A binder for this site on a nuclease from Eubacteriales has to accommodate acidic and basic side chains lying close together, along with aromatic rings carried on loops. A charge that complements one residue may repel its neighbour, and covering a ring may strip water from polar groups nearby. All structures and binding effects described here came from computation rather than experiment.

The target sequence was: MEIKDNYTRRAIVVNVVDGDTVDVDIDLGYYMIARHRVRLLRVNSPEKFGETRQAGFAAKEFTTNELLGKEVFLVSKKTDSFKRWLGEIYYNKDGELRNISDELLKSGNAIEYMV

The starting design, an 86-residue minibinder, was: HMSYEEAREVLLNMAEKFPEMDELIEQVKKGELALLEFAKKLYQFLKDFIKELENEEIPPKQEIARQKRNLEYVKEIIKFLEELEQ

Co-folded model of the target and the binder:
């Protein structure tokens, strides 16, 4: 018998920092909520300053419209700083399960992160 | 051609991605930390962050390049802010 941990947690998106970075309240169970900043895997959205400022704010608006205030599923196995998690965020839209990193790429609001 | 207000916007928008910077961001907004001192702290944080990324088993090339560009931008802002103090 194999025990598997899929690292999936229910969360609510409570703030959108920019196109590829959000704050979530993670549901740990009764009466317990953990707030974390999440950097989205596989994407880089434009910076909200300099030559890309306009595109950066457009990407922030896109992620805000898709996620802000919604219940989502966060998959995170790793951090890239003391307090910033790396993850995938899944959400329901129009009866379909979507991934915000995929939607950012499809919309042109982010470029693919390559290894 | 950069203004103080533009420099402030760039530094704050750049730093807000990192929760480690949140307390310093608040101090700048309250006027409790000088913008030049904030910029120097952000520079050191980004420098350390880039080193951590470069030491990963599979370094994330796009993120490293992004943060190196940001590091250079902060360096330019520091020079600008130092000139304003003269």
């Amino acid at each position: 018998m194999e025990i598997k941990d899929n690292y999936t947690r229910r969360a609510i998106v409570v703030n959108v920092v920019d196109g590829d970075t959000v704050d979530v309240d993670i549901d740990l169970g009764y009466y317990m909520i953990a707030r974390h900043r999440v950097r989205l895997l596989r994407v880089n959205s434009p910076e909200k300053f300099g030559e890309t400022r306009q595109a950066g704010f457009a990407a922030k608006e896109f992620t805000t419209n898709e996620l802000l205030g919604k219940e989502v599923f966060l998959v995170s196995k790793k951090t890239d700083s003391f307090k910033r998690w790396l993850g995938e965020i899944y959400y329901n839209k129009d009866g379909e399960l979507r991934n915000i990193s995929d939607e950012l790429l499809k919309s042109g609001n982010a470029i693919e992160y390559m290894v | 051609h950069m203004s103080y207000e533009e420099a402030r916007e760039v530094l704050l928008n750049m730093a807000e991605k990192f929760p480690e910077m949140d307390e310093l961001i608040e101090q700048v907004k309250k006027g409790e930390l000088a913008l030049l001192e904030f910029a120097k702290k952000l520079y050191q944080f980004l420098k350390d962050f880039i080193k951590e990324l470069e030491n990963e088993e599979i370094p994330p090339k796009q993120e490293i390049a992004r943060q190196k560009r940001n590091l250079e931008y902060v360096k330019e802002i520091i020079k600008f802010l130092e000139e304003l103090e003269q």

Initially, binder helix 1 lay against target F49 and paired its charges with target D18, D20, K48 and R53. Helix 2 met target R37 and the loop around F82, while helix 4 reached target R39, E47, F49 and Y113. Each trial mutated the best design so far, called the current lead.

The first trial, E to W at position 16, was predicted to diminish binding sharply. In helix 1, the glutamate had rested against target V17 and formed a salt bridge with target K48. Tryptophan kept only the backbone hydrogen bond to target R37, suggesting that a bulky neutral ring could not replace the acid. The mutation was dropped.

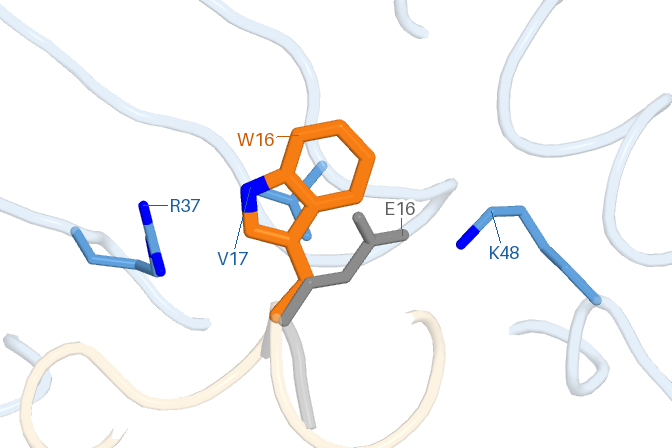
E to W at position 16, with the old side chain in gray, the new one in orange and target V17, R37 and K48 in blue. In every panel, a dashed line is a polar contact in that particular model; the discussion ignores those that don't recur across predictions.

Trial 2 combined I to L at position 58 with E to F at position 63, and scored far below the current lead. The binder's loop residue I58 had touched target V115, while E63 in helix 4 had paired with target R39 and lain against Y113. The variant could not be placed reliably on the target, so its contacts and each mutation's share of the loss remained unknown.

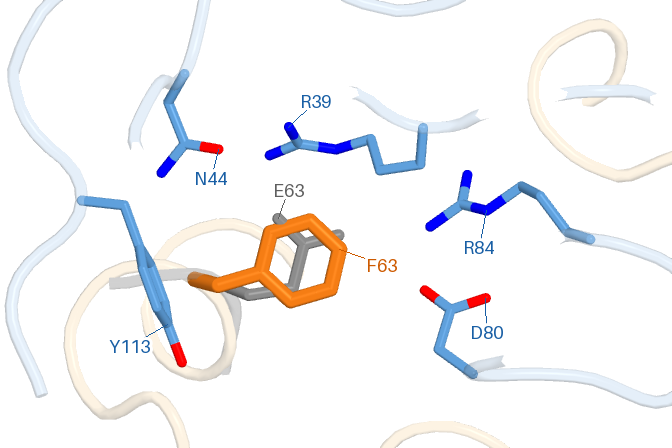
E to F at position 63, with the variant laid onto the earlier design's pose near target R39, R84 and Y113.

In trial 3, N to H at position 70 made the design more likely to bind, by the model. This helix 4 residue exchanged a hydrogen bond to target E47 for contact with target F49, plausibly because a flat imidazole suits an aromatic neighbour. Elsewhere, binder E63 gained hydrogen bonds to target Y113, which may also have helped, and binder R66 lost its bond to target N44. The variant became the current lead.

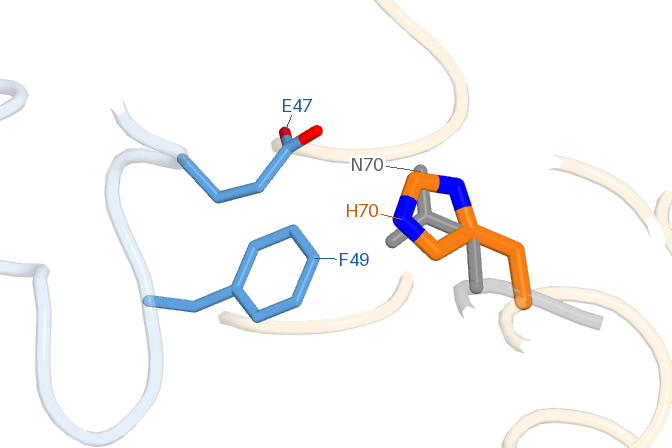
N to H at position 70, beside target E47 and F49.

Trial 4, E to S at position 63, scored far below the current lead. Serine preserved the backbone hydrogen bond with target Y113 but not the side-chain one, probably because it was too short. Binder N13 also lost a hydrogen bond to target K48. The glutamate was retained.

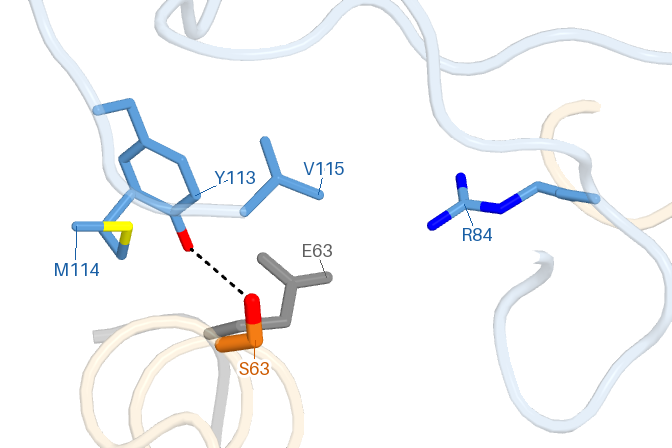
E to S at position 63, with target R84, Y113, M114 and V115.

With E to I at position 20, trial 5 left predicted binding about the same. The helix 2 glutamate had leaned on target F82, whereas isoleucine found no lasting partner. New contacts of binder N13 with target F49 and binder F18 with target R84 brought no net benefit, and the mutation was not kept.

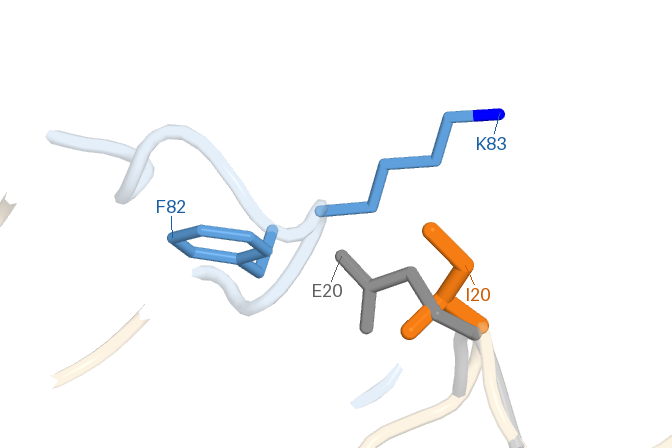
E to I at position 20, near target F82 and K83.

Trial 6 introduced E to Y at position 63, which made the design much less likely to bind, by the model. Tyrosine kept the backbone hydrogen bond to target Y113, packed against that residue and added a hydrogen bond to target R84, while binder R66 regained target N44. These gains did not explain the result. As with serine, however, the negative charge and the side-chain bond to Y113 were gone, suggesting that these mattered more than added contact.

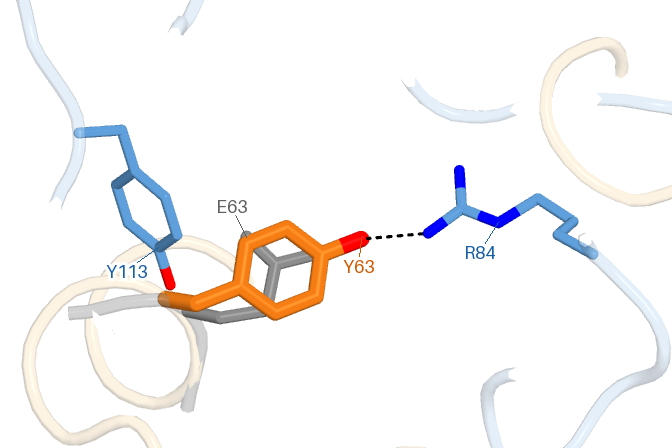
E to Y at position 63, with target R84 and Y113.

Trial 7 paired E to D at position 9 with E to D at position 16, and was predicted to boost binding. Each helix 1 acid became shorter by a methylene group, yet D9 still paired with target R53, and D16 still engaged target V17, R37 and K48. Shorter side chains lose less freedom on forming salt bridges, which might have outweighed the new proximity of D16 to the like charge of target D18 and the loss of binder N13's hydrogen bond to K48. Both mutations were carried forward.

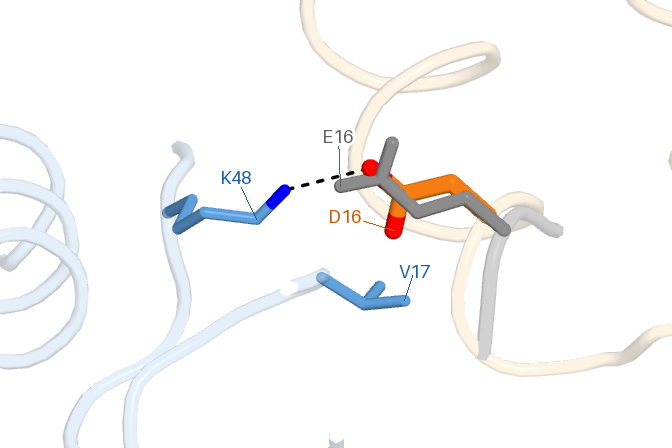
E to D at position 16, beside target V17 and K48.

In trial 8, K to F at position 17 together with E to R at position 63 scored far below the current lead. Binder K17 had formed salt bridges from helix 1 to target D18 and D20, and binder E63 had hydrogen-bonded to target Y113. No dependable binding arrangement emerged for the variant. Either placing a hydrophobic ring among acids or reversing the charge at position 63 could have been responsible.

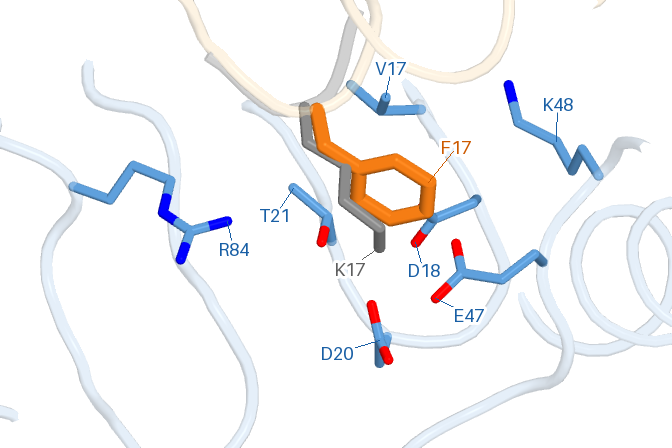
K to F at position 17, with the variant superimposed on the earlier design's pose near target D18, D20 and T21.

Trial 9, D to E at position 16, was predicted to diminish binding. The restored glutamate made the same contacts with target V17, R37 and K48 and even avoided target D18, so the contacts offered no explanation. Because position 9 was unchanged, this reversal did show that the model preferred aspartate at position 16 in its own right, and D16 stayed.

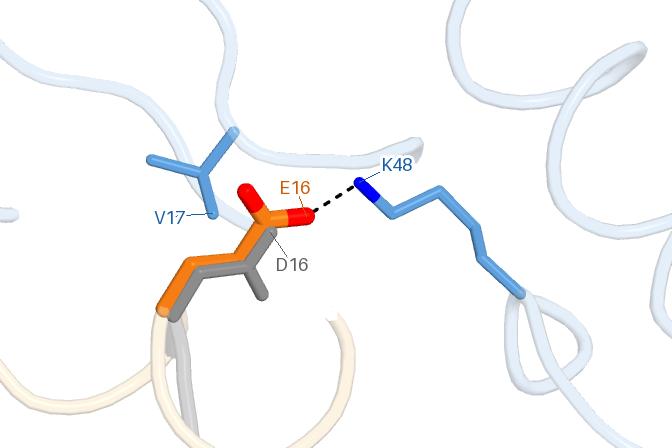
D to E at position 16, beside target V17 and K48.

Trial 10 joined K to N at position 17 with E to M at position 20, and scored about level with the current lead. Asparagine replaced the lysine's salt bridges with a hydrogen bond to target D18, while methionine settled against target F82, which the glutamate had only grazed. A neutral hydrogen-bond donor may have sufficed at position 17, or methionine may have offset a loss. Neither mutation was adopted.

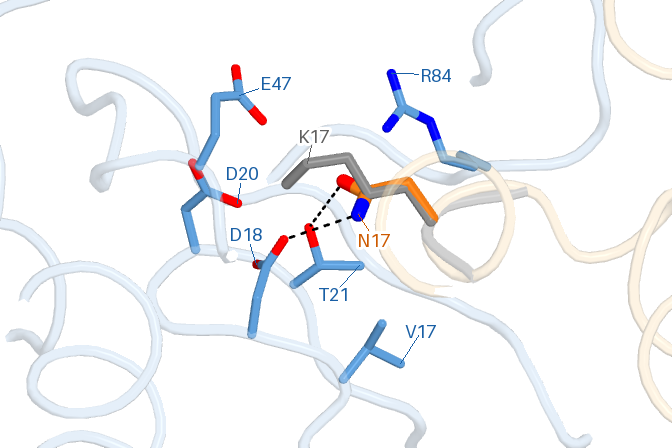
K to N at position 17, with target residues including D18, D20 and T21.

In trial 11, P to A at position 19 and E to F at position 52 made the design more likely to bind, by the model. Alanine in helix 2 kept the proline's contact with target R37 but gave up R84. In helix 3, phenylalanine packed against target S81 and F82, which the glutamate had scarcely reached, and binder K17 also gained a hydrogen bond to target T21. Covering an aromatic loop with a nonpolar ring was a plausible source of the gain, although neither mutation was tested alone. Both entered the current lead.

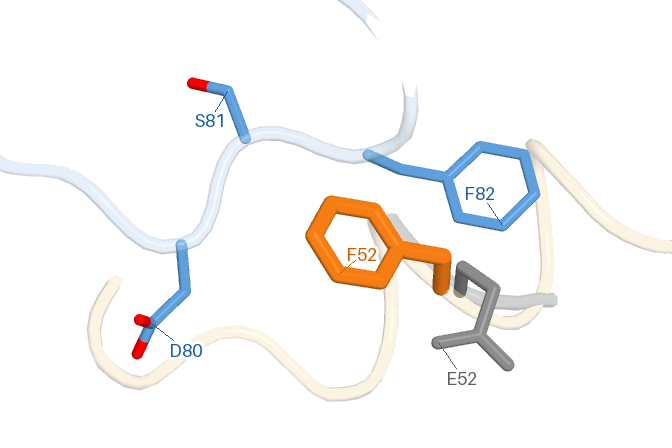
E to F at position 52, with target D80, S81 and F82.

Trial 12, D to A at position 9 with M to Y at position 14, was predicted to diminish binding greatly. Alanine lost the salt bridge to target R53, while tyrosine lay against target F49 as methionine had. Binder K17 and H70 lost hydrogen bonds that they had been making to target T21 and E47, respectively, although binder N13 and R66 gained contacts. The missing charge or the bulkier ring could have disturbed the seating of helix 1, and both mutations were discarded.

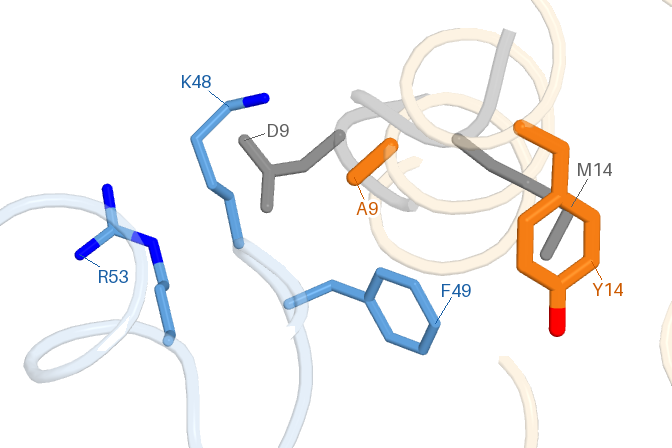
D to A at position 9 and M to Y at position 14, with target K48, F49 and R53.

After E to S at position 20 in trial 13, the design was about as likely to bind as before, by the model. Glutamate had only brushed target K83, and serine made no persistent contact. As with isoleucine, this suggested a peripheral position, and the current lead stood.

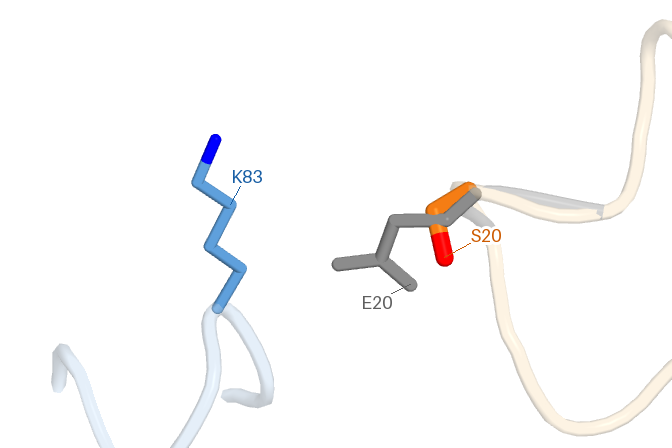
E to S at position 20, near target K83.

Trial 14 combined K to A at position 17 with Q to N at position 62, and scored far below the current lead. Alanine abandoned the lysine's polar bonds to target D18, D20 and T21. In helix 4, asparagine kept the glutamine's packing against target Y113 and added hydrogen bonds involving the backbone, to target Y113 and M114. The loss at position 17 therefore seemed the likelier cause, though it was not isolated.

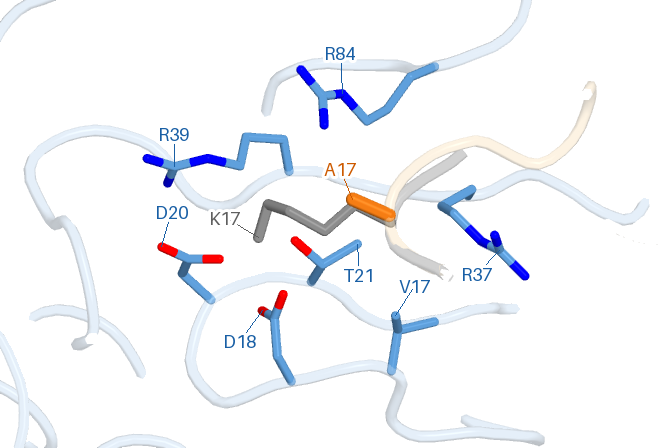
K to A at position 17, with target residues including V17, D18, D20 and T21.

In trial 15, F to R at position 18 had little effect on predicted binding. This binder loop residue went from a marginal contact with target R37 to a backbone hydrogen bond with it, a kind of bond that need not depend on the side chain. Binder K17 also gained packing against target T21, and binder D16 no longer sat close to target D18. The mutation was not carried forward.

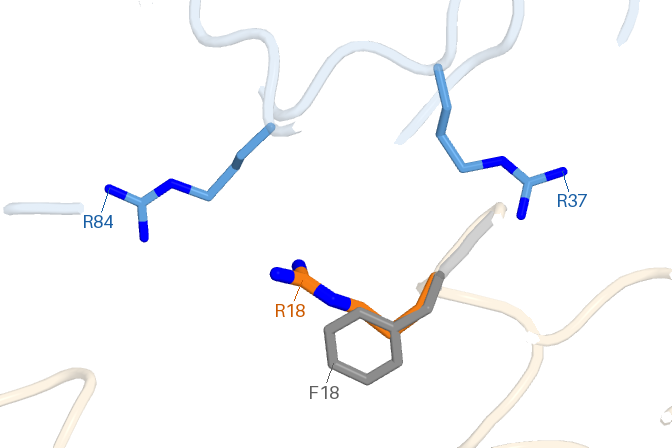
F to R at position 18, near target R37 and R84.

Trial 16, V to I at position 10, scored roughly the same as the current lead. Both branched side chains rested against target F49 from helix 1, so the extra carbon appeared to be tolerated without adding anything. Valine was kept.

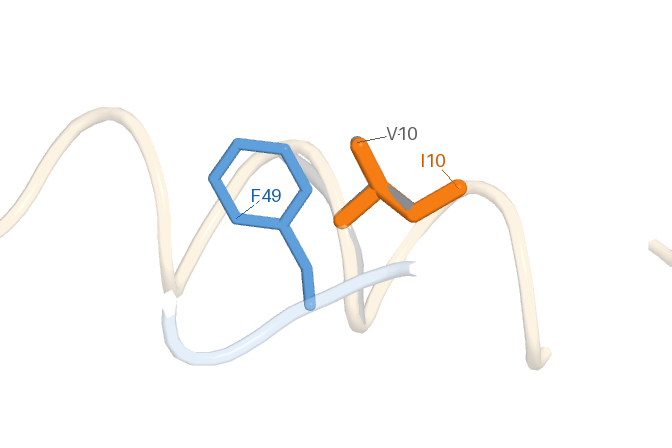
V to I at position 10, beside target F49.

The best design overall came from trial 11 and scored far above the start, with a confidently predicted interface. It carried E to D at positions 9 and 16, P to A at position 19, E to F at position 52 and N to H at position 70.

Its sequence was: HMSYEEARDVLLNMADKFAEMDELIEQVKKGELALLEFAKKLYQFLKDFIKFLENEEIPPKQEIARQKRHLEYVKEIIKFLEELEQ

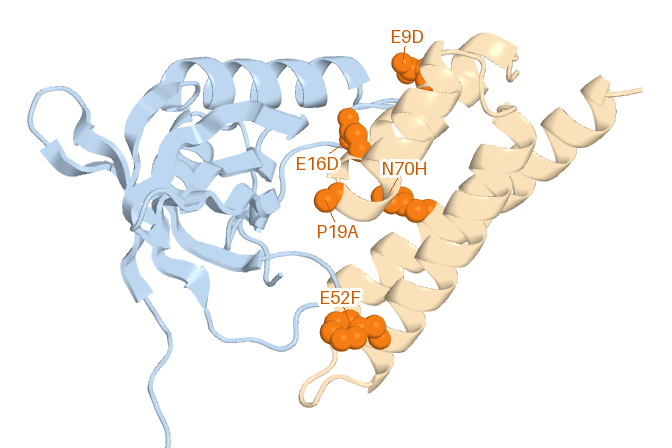
The whole final complex, with the target in pale blue, the binder in pale orange and side chains that differ from the start as orange spheres.

Taken together, the predictions favored a binder that matched the target's charges locally and covered its aromatic loops. Binder position 16 called for an acid facing target K48, preferably aspartate, and position 63 for a glutamate able to hydrogen-bond to target Y113. Paired mutations gave less direct support for an acid at position 9 opposite target R53, and for lysine, or possibly another hydrogen-bond donor, at position 17 beside target D18 and D20. Binder D22 and R66 formed salt bridges with target R37 and E47, respectively, but were never varied.

Around target F49, the model favored histidine at binder position 70 and accepted valine or isoleucine at position 10, alongside binder M14 and Y73. At target F82, it favored phenylalanine at position 52, introduced together with alanine at 19 and joining binder F45 and F49. Binder positions 18 and 20 tolerated change but offered no predicted gain. The choices to avoid were tryptophan at position 16, serine or tyrosine at 63 and, on the evidence of paired mutations, phenylalanine or arginine at 63, nonpolar residues at 17, and alanine at 9 combined with tyrosine at 14.